Designing an antibody Fv against a gammaproteobacterial lipoprotein

The binder covered a surface of strands and adjoining loops on a lipoprotein from Gammaproteobacteria, where aromatic and aliphatic side chains lay among polar and positively charged ones. All structures and binding effects described here are computational estimates, which only experiments could confirm.

Target sequence: MKKLLAVCVIGLASFLSGCGDDGIYGSYVNKQYGVKLDVQKDVIKFRDSVFTVKEWDESKKPVYIARTQNKDLGSWTFKIEKVKQGVVYQGAVFEKD

Starting design: VH: QVQLVQSGAEVKKPGSSVKVSCKASGYTITNYGMSWVRQAPGQGLEWIGGILPLFGTTNYNAKFQGRVTITVDKSTTTAYMELSSLRSEDTAVYFCARNLIPDEDAPQDVWGQGTTVTVSS VL: DIQMTQSPSSLSASVGDRVTITCKASQSIDSKLAWYQQKPGKAPKFLIYAASNRASGVPDRFSGSGSGTDFTLTISSLQPEDFATYFCQQYYDFPLTFGQGTKLEIK

Computed backbone of the complex, before any changes:
């Protein structure tokens, strides 16, 4: 059971869930500028700021939309597109770290 | 202190282009988005477009698509807006403004003083 | 495009009055609404963001409220320096759009 879950994460998850959609959660980096984007179910970290996720909208895949809250910046919507190399945010490619 | 200082007034003929500069100081420009907004005499405010200086990515109001180019020179911390094929209807004060957050869909918390562009024969 | 409609277009009031300016969006913009003050010959001044949050240095007499499509800017006790034109702005979707403005004049 545990090894099957690990295989699903590595390869069988792609086979079982269909082509190319491994979800959005992960740590990403824009290598050109060294900018990090960390996407988790309850939290998104972008540059020096932390955003609490209030709601995910996954109805428009491969685009994932997170409605978030930050103590200093207020509400902030992340529109993140899943691509083969990682994700696109703000028109820039962030590769899976 | 955060400041945006724009280039001086311009008088242009129809069909020409104008390039307005916006020198940013007192903050790290790659930490914020930047917008360009214009105001025709006696009229309201119109968003032209914006740029994310960190990535150089732009978003333009479709009304200006094909006539406007927004750029940033990070080494001089200066943004530029160039509007081509000018018409009399482009006569306005042009503002650069810093977006409140490092994104384009944001309000503008700091404004330049404005640059008057007059398009006349 | 999301259209922003302000009411009234102009308003006359006296120092000390309570005034209310409204802004209506053509579709829901959640709370992604800002207010600006502009005096003749000057750049707009940032007042309110996220419908109700005052920008740094903005006096307490300015307050904002609303969500969805209907928003209000209230000045609780007008001061001489408050006579200006006020604009709302949505930043929910592109293009960013402003209301047509409300000119607040001294009576």
């Amino acid at each position: 059971m545990k090894k099957l879950l690990a295989v699903c994460v590595i390869g069988l998850a792609s086979f079982l869930s269909g082509c190319g959609d491994d979800g959005i959660y992960g740590s990403y980096v824009n290598k050109q500028y060294g900018v990090k984007l960390d996407v988790q179910k309850d939290v998104i970290k972008f540059r020096d700021s932390v955003f609490t996720v209030k709601e995910w909208d996954e109805s428009k895949k491969p685009v994932y939309i997170a409605r978030t809250q930050n103590k200093d910046l207020g509400s902030w919507t992340f529109k993140i597109e899943k691509v083969k190399q990682g994700v696109v945010y703000q028109g820039a490619v962030f590769e899976k770290d | 202190q955060v400041q945006l200082v724009q280039s001086g007034a311009e008088v242009k003929k129809p069909g020409s282009s104008v390039k307005v500069s916006c020198k940013a100081s007192g903050y790290t420009i790659t930490n914020y988005g930047m917008s360009w907004v214009r105001q025709a005499p006696g009229q309201g405010l119109e968003w032209i477009g914006g740029i994310l200086p960190l990535f150089g990515t732009t978003n333009y109001n479709a009304k200006f698509q094909g006539r406007v180019t927004i750029t940033v020179d990070k080494s001089t911390t200066t943004a530029y807006m160039e509007l081509s094929s000018l018409r009399s209807e482009d006569t306005a004060v042009y503002f650069c403004a810093r977006n409140l957050i490092p994104d384009e869909d944001a309000p503008q918390d700091v404004w330049g003083q404005g640059t008057t562009v007059t398009v006349s024969s | 495009d999301i259209q922003m409609t302000q009411s009234p277009s102009s308003l006359s009031a006296s120092v000390g009055d309570r005034v209310t300016i409204t802004c209506k969006a053509s579709q829901s913009i959640d709370s992604k609404l800002a207010w600006y003050q502009q005096k003749p010959g000057k750049a707009p001044k940032f007042l309110i963001y996220a419908a109700s949050n005052r920008a740094s240095g903005v006096p307490d007499r300015f307050s904002g409220s609303g969500s969805g499509t209907d928003f209000t800017l209230t000045i609780s006790s007008l001061q001489p320096e408050d006579f200006a034109t006020y604009f709302c702005q949505q930043y929910y979707d592109f293009p960013l759009t402003f209301g047509q403005g409300t000119k607040l004049e001294i009576k």

Residues are numbered sequentially along each chain, not by an antibody convention. At the start, heavy-chain CDR-H1 met target Arg47, CDR-H2 covered the patch around target Tyr33, and CDR-H3 reached target Leu73, Trp76 and Gln90. The light chain contacted target Arg67 and Thr77.

1. Heavy-chain Leu52Gln ranked lower than the starting design. The CDR-H2 leucine had rested against target Gln90, and the candidate could not be placed reliably. A polar amide may have been a poor substitute for that nonpolar contact.

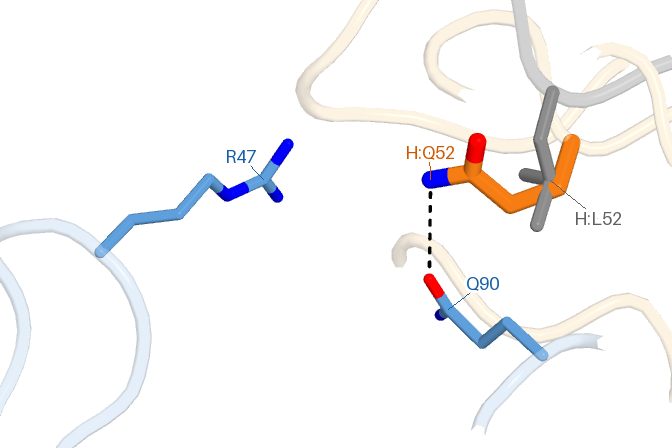
Heavy-chain Leu52Gln near target Arg47 and Gln90, with the old side chain gray, the new one orange and target residues blue. Only one of the repeated predictions is pictured each time, with dashes for its possible hydrogen bonds; the description keeps to bonds found in a majority of the models.

2. Heavy-chain Asp103Ile was predicted to bind more weakly. This CDR-H3 aspartate had hydrogen-bonded to target Trp76, Tyr89 and Gln90. The new geometry was uncertain, but an isoleucine side chain cannot form such bonds, which probably mattered here.

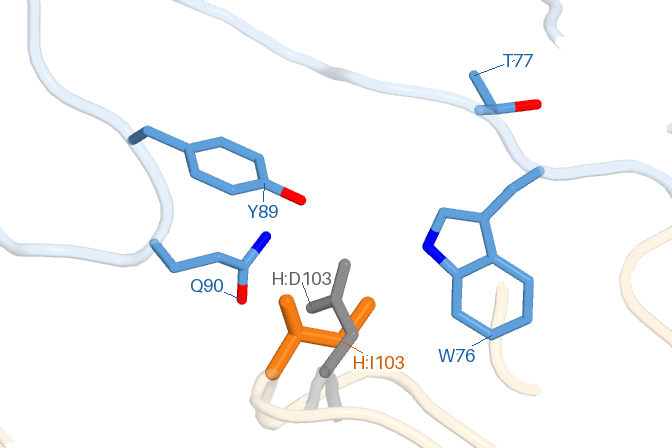
Heavy-chain Asp103Ile with target Trp76, Thr77, Tyr89 and Gln90.

3. With heavy-chain Pro102Leu, the candidate ranked lower. The CDR-H3 proline had lain against target Trp76 while its backbone hydrogen-bonded to target Gln90. No dependable model of the new complex emerged to explain the loss.

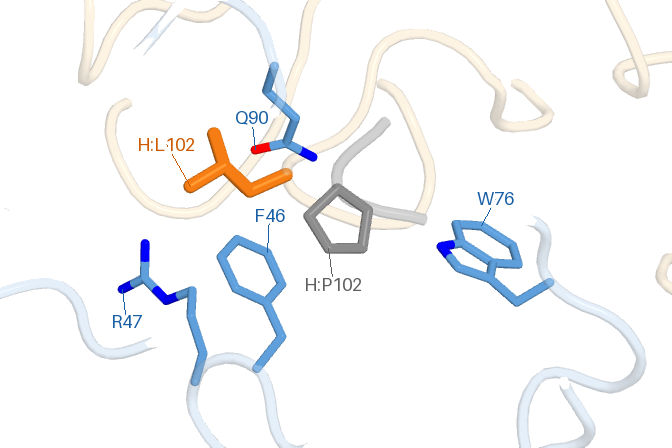
Heavy-chain Pro102Leu with target Phe46, Arg47, Trp76 and Gln90.

4. Light-chain Tyr49His left the ranking essentially unchanged and was not kept. The framework tyrosine had only grazed target Asp72, and histidine made no lasting contact, suggesting a peripheral position.

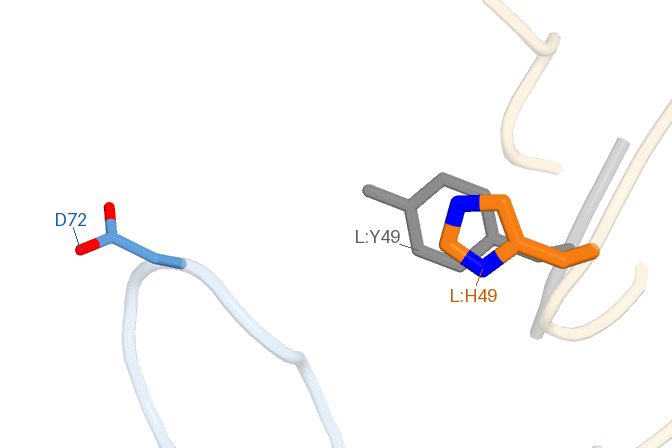
Light-chain Tyr49His beside target Asp72.

5. Heavy-chain Thr57Pro weakened predicted binding. The CDR-H2 threonine had hydrogen-bonded to the backbone of target Gln90 and sat against target Gly91. Proline lacks the hydroxyl and restricts the backbone, and either could have hurt, although the candidate's placement was too uncertain to tell.

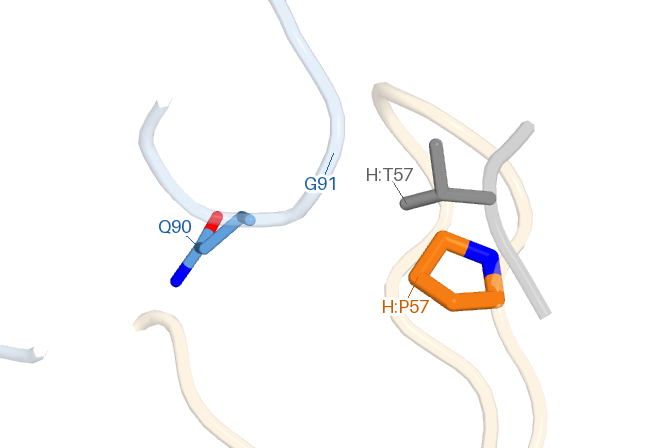
Heavy-chain Thr57Pro with target Gln90 and Gly91.

6. Heavy-chain Asn31Asp together with light-chain Lys32Glu was predicted to bind more tightly, giving a new best design so far. In CDR-H1, a hydrogen bond to target Arg47 became a salt bridge, pairing a carboxylate with the positive arginine. In CDR-L1, glutamate preserved the hydrogen bond to target Thr77, added one to its backbone, and settled against target Ser75 and Trp76. Nearby, heavy-chain Pro102 exchanged its contact with target Trp76 for one with Arg47. Both mutations were carried forward, and neither could be credited alone.

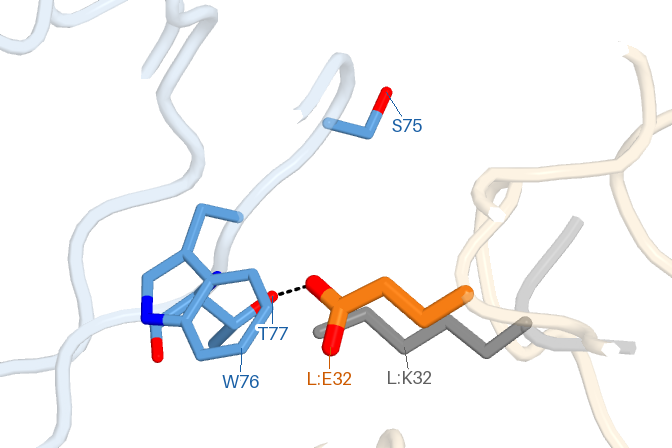
Light-chain Lys32Glu with target Ser75, Trp76 and Thr77.

7. Heavy-chain Phe55Leu ranked lower than the best design so far. The CDR-H2 ring had nestled among target Asn30, Tyr33, Val35, Gln90, Ala92 and Phe94. Leucine's contacts remained unresolved, but it probably could not cover this broad, partly aromatic patch as well.

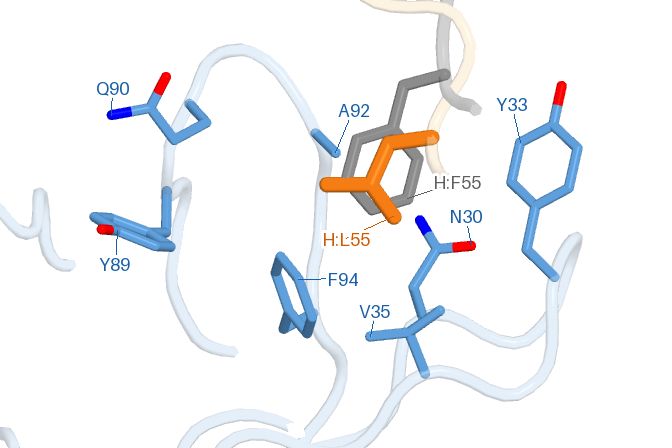
Heavy-chain Phe55Leu among target Asn30, Tyr33, Val35, Gln90, Ala92 and Phe94.

8. Weaker binding was predicted for light-chain Ala50Tyr. The CDR-L2 alanine had lightly brushed target Leu73 and Gly74, and the candidate found no convincing bound arrangement. There may have been too little room for a tyrosine ring.

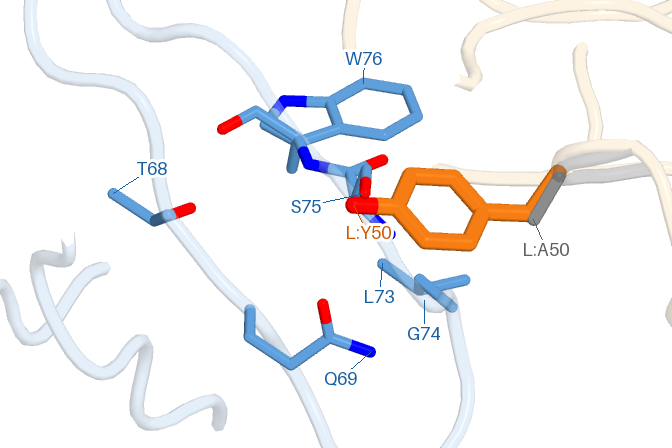
Light-chain Ala50Tyr, overlaid on the earlier design's pose, near target Leu73, Gly74, Ser75 and Trp76.

9. Heavy-chain Leu52Phe ranked lower. Leucine's close contact with target Gln90 gave way to glancing ones with target Phe46, Arg47 and Gln90. Heavy-chain Phe55 and Pro102 also lost their interactions with target Gln90, and Pro102 its contact with target Arg47. Since glutamine had also ranked lower here, the site seemed to favor both leucine's size and its nonpolar character.

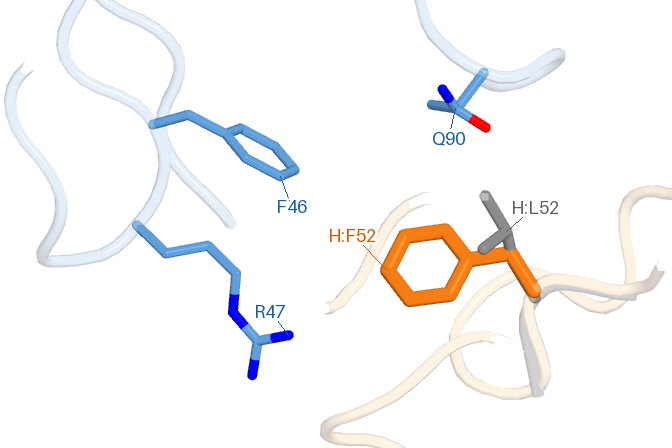
Heavy-chain Leu52Phe with target Phe46, Arg47 and Gln90.

10. Heavy-chain Leu54Glu combined with light-chain Glu32Asn was predicted to bind far more weakly. The CDR-H2 leucine had leaned on target Tyr33, while the light-chain glutamate had engaged target Ser75, Trp76 and Thr77. Placing a charge beside an aromatic ring or shortening a hydrogen-bonding side chain could each have been costly. The effects were not separated, and the new contacts could not be established.

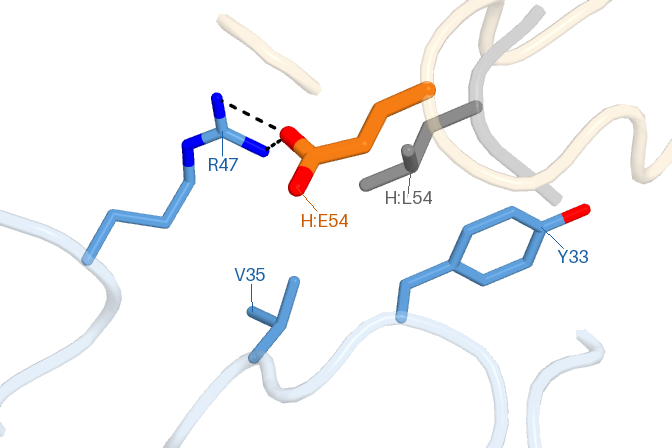
Heavy-chain Leu54Glu with target Tyr33, Val35 and Arg47.

11. The candidate carrying light-chain Tyr91Leu ranked lower. The CDR-L3 tyrosine had pressed against target Trp76, whereas leucine held no consistent contact with the target. Losing the contact between aromatic rings was the likely cost.

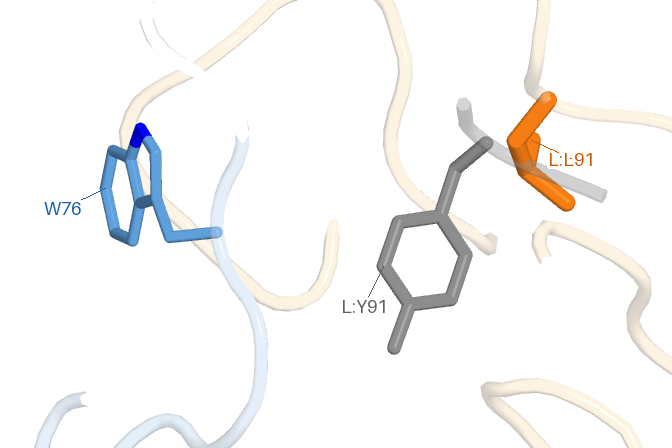
Light-chain Tyr91Leu beside target Trp76.

12. Heavy-chain Phe55Thr with light-chain Glu32Phe ranked far lower. The first mutation removed the ring from the patch around target Tyr33 and Phe94, and the second removed the carboxylate beside target Thr77. Either or both could have been responsible, and the complex was not modelled with confidence.

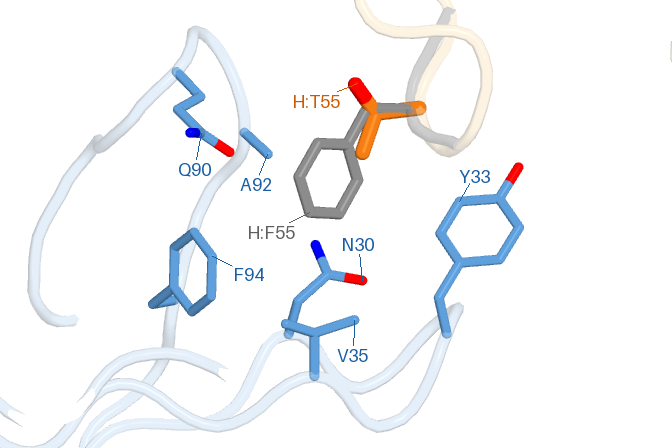
Heavy-chain Phe55Thr, overlaid on the earlier design's pose, among target Asn30, Tyr33, Val35, Gln90, Ala92 and Phe94.

13. Heavy-chain Glu104Trp was predicted to bind far more tightly and was carried forward. The CDR-H3 glutamate had made no stable contact, whereas tryptophan lay against target Gln90, so its broad ring plausibly put an idle position to use. The light chain's contacts shifted too: its Tyr92 gained a hydrogen bond and close contact with target Arg67, while its Asp30 lost the salt bridge to that arginine. Light-chain Glu32 also let go of target Trp76 and the Thr77 backbone.

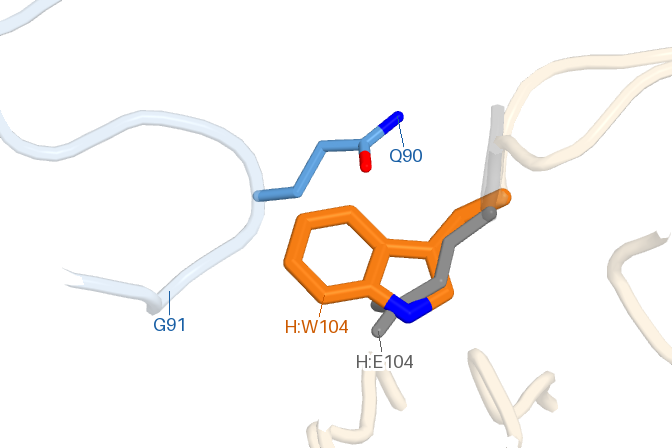
Heavy-chain Glu104Trp with target Gln90 and Gly91.

14. Heavy-chain Pro102Phe ranked higher and joined the best design so far. Phenylalanine retained the contact with target Arg47 and the backbone hydrogen bond to target Gln90, and also fitted against target Phe46 and Gln90. That wider coverage may have helped, as may a new salt bridge from heavy-chain Asp105 to target Lys79. Light-chain Glu32 recovered its lost contacts, although others disappeared, including a hydrogen bond from heavy-chain Lys74 to target Tyr33.

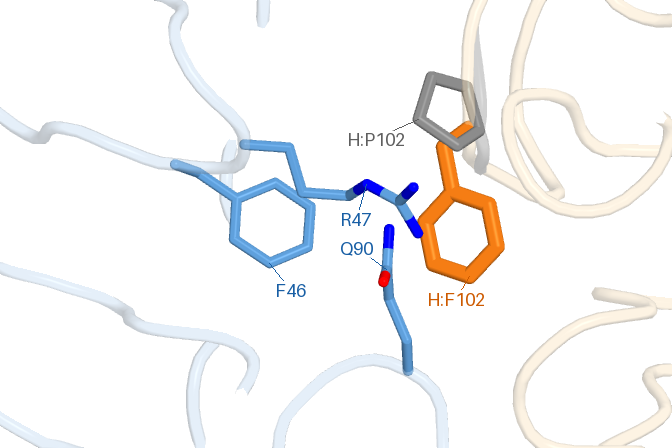
Heavy-chain Pro102Phe, with the earlier binder overlaid on the candidate's pose, near target Phe46, Arg47 and Gln90.

15. Heavy-chain Phe102Leu and Trp104Leu together ranked lower. Leu102 kept only the contact with target Arg47. Leu104 hydrogen-bonded through its backbone to target Gln90 but did not lie against it as tryptophan had. Smaller side chains probably covered less of the target, though this candidate alone could not show which mutation mattered.

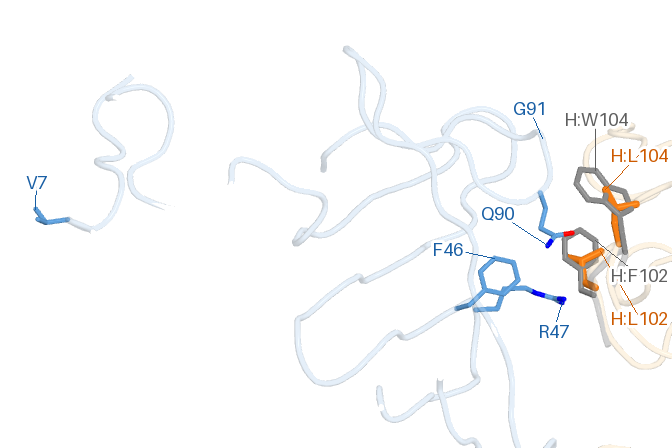
Heavy-chain Phe102Leu and Trp104Leu with target Phe46, Arg47, Gln90 and Gly91.

16. Heavy-chain Phe102Leu alone ranked about level with the best design so far, so phenylalanine stayed. Leucine still reached target Phe46 and Arg47 and kept the backbone hydrogen bond to target Gln90. This pointed to Trp104Leu, alone or through the combination, as the liability in candidate 15. Because leucine had ranked below proline in candidate 3, its effect apparently depended on the surrounding design.

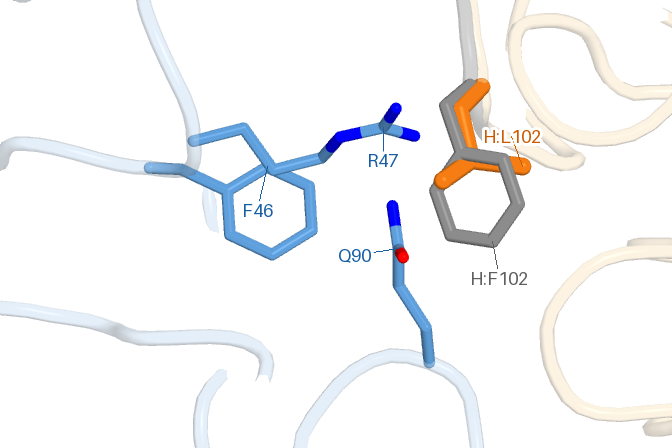
Heavy-chain Phe102Leu with target Phe46, Arg47 and Gln90.

17. Heavy-chain Asp103Ser was predicted to bind more tightly and was kept. Aspartate had been hydrogen-bonding to target Trp76 and Tyr89, whereas serine rested against Trp76 and bonded to target Gln90. Heavy-chain Asp105 and the backbone of heavy-chain Trp104 also gained hydrogen bonds to that glutamine, while heavy-chain Phe55 and Phe102 lost contact with it. A small polar side chain may have let the loop resettle while still hydrogen-bonding, which isoleucine's could not do.

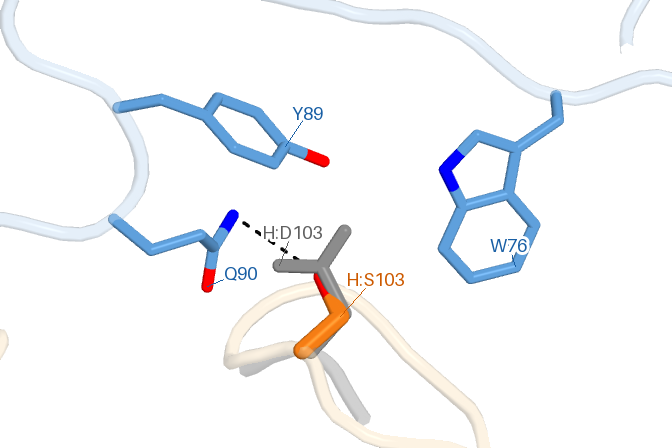
Heavy-chain Asp103Ser with target Trp76, Tyr89 and Gln90.

Candidate 17 was the best design overall and ranked far higher than the start. It carried heavy-chain Asn31Asp, Pro102Phe, Asp103Ser and Glu104Trp, plus light-chain Lys32Glu.

Final design: VH: QVQLVQSGAEVKKPGSSVKVSCKASGYTITDYGMSWVRQAPGQGLEWIGGILPLFGTTNYNAKFQGRVTITVDKSTTTAYMELSSLRSEDTAVYFCARNLIFSWDAPQDVWGQGTTVTVSS VL: DIQMTQSPSSLSASVGDRVTITCKASQSIDSELAWYQQKPGKAPKFLIYAASNRASGVPDRFSGSGSGTDFTLTISSLQPEDFATYFCQQYYDFPLTFGQGTKLEIK

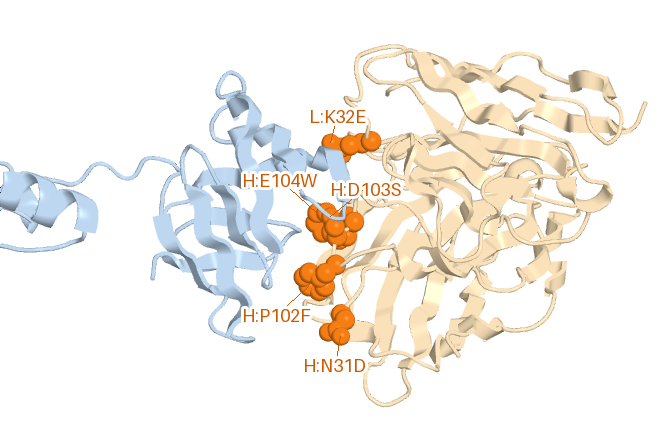
The whole final complex, with the target pale blue, the binder pale orange and side chains that differ from the start as orange spheres.

The predictions favored a binder that surrounded target Gln90 and covered the aromatic patches nearby. In heavy-chain CDR-H3, that meant tryptophan at 104, a small polar residue at 103 and, in the tryptophan-bearing loop, phenylalanine or leucine at 102 against target Phe46 and Arg47. In heavy-chain CDR-H2, they favored leucine at 52, phenylalanine at 55 against target Tyr33 and Phe94, and a hydrogen-bonding threonine at 57. Light-chain Tyr91 suited target Trp76. Acidic residues at heavy-chain 31 and light-chain 32, facing target Arg47 and Thr77 respectively, were favored as a pair.

The predictions argued against removing the rings at heavy-chain 55 and 104 or light-chain 91, and against a bulky ring at light-chain 50. They also disfavored a polar or larger side chain at heavy-chain 52, proline at heavy-chain 57 and a branched nonpolar residue at heavy-chain 103. A charge at heavy-chain 54 was suspect as well, though it was never tested alone.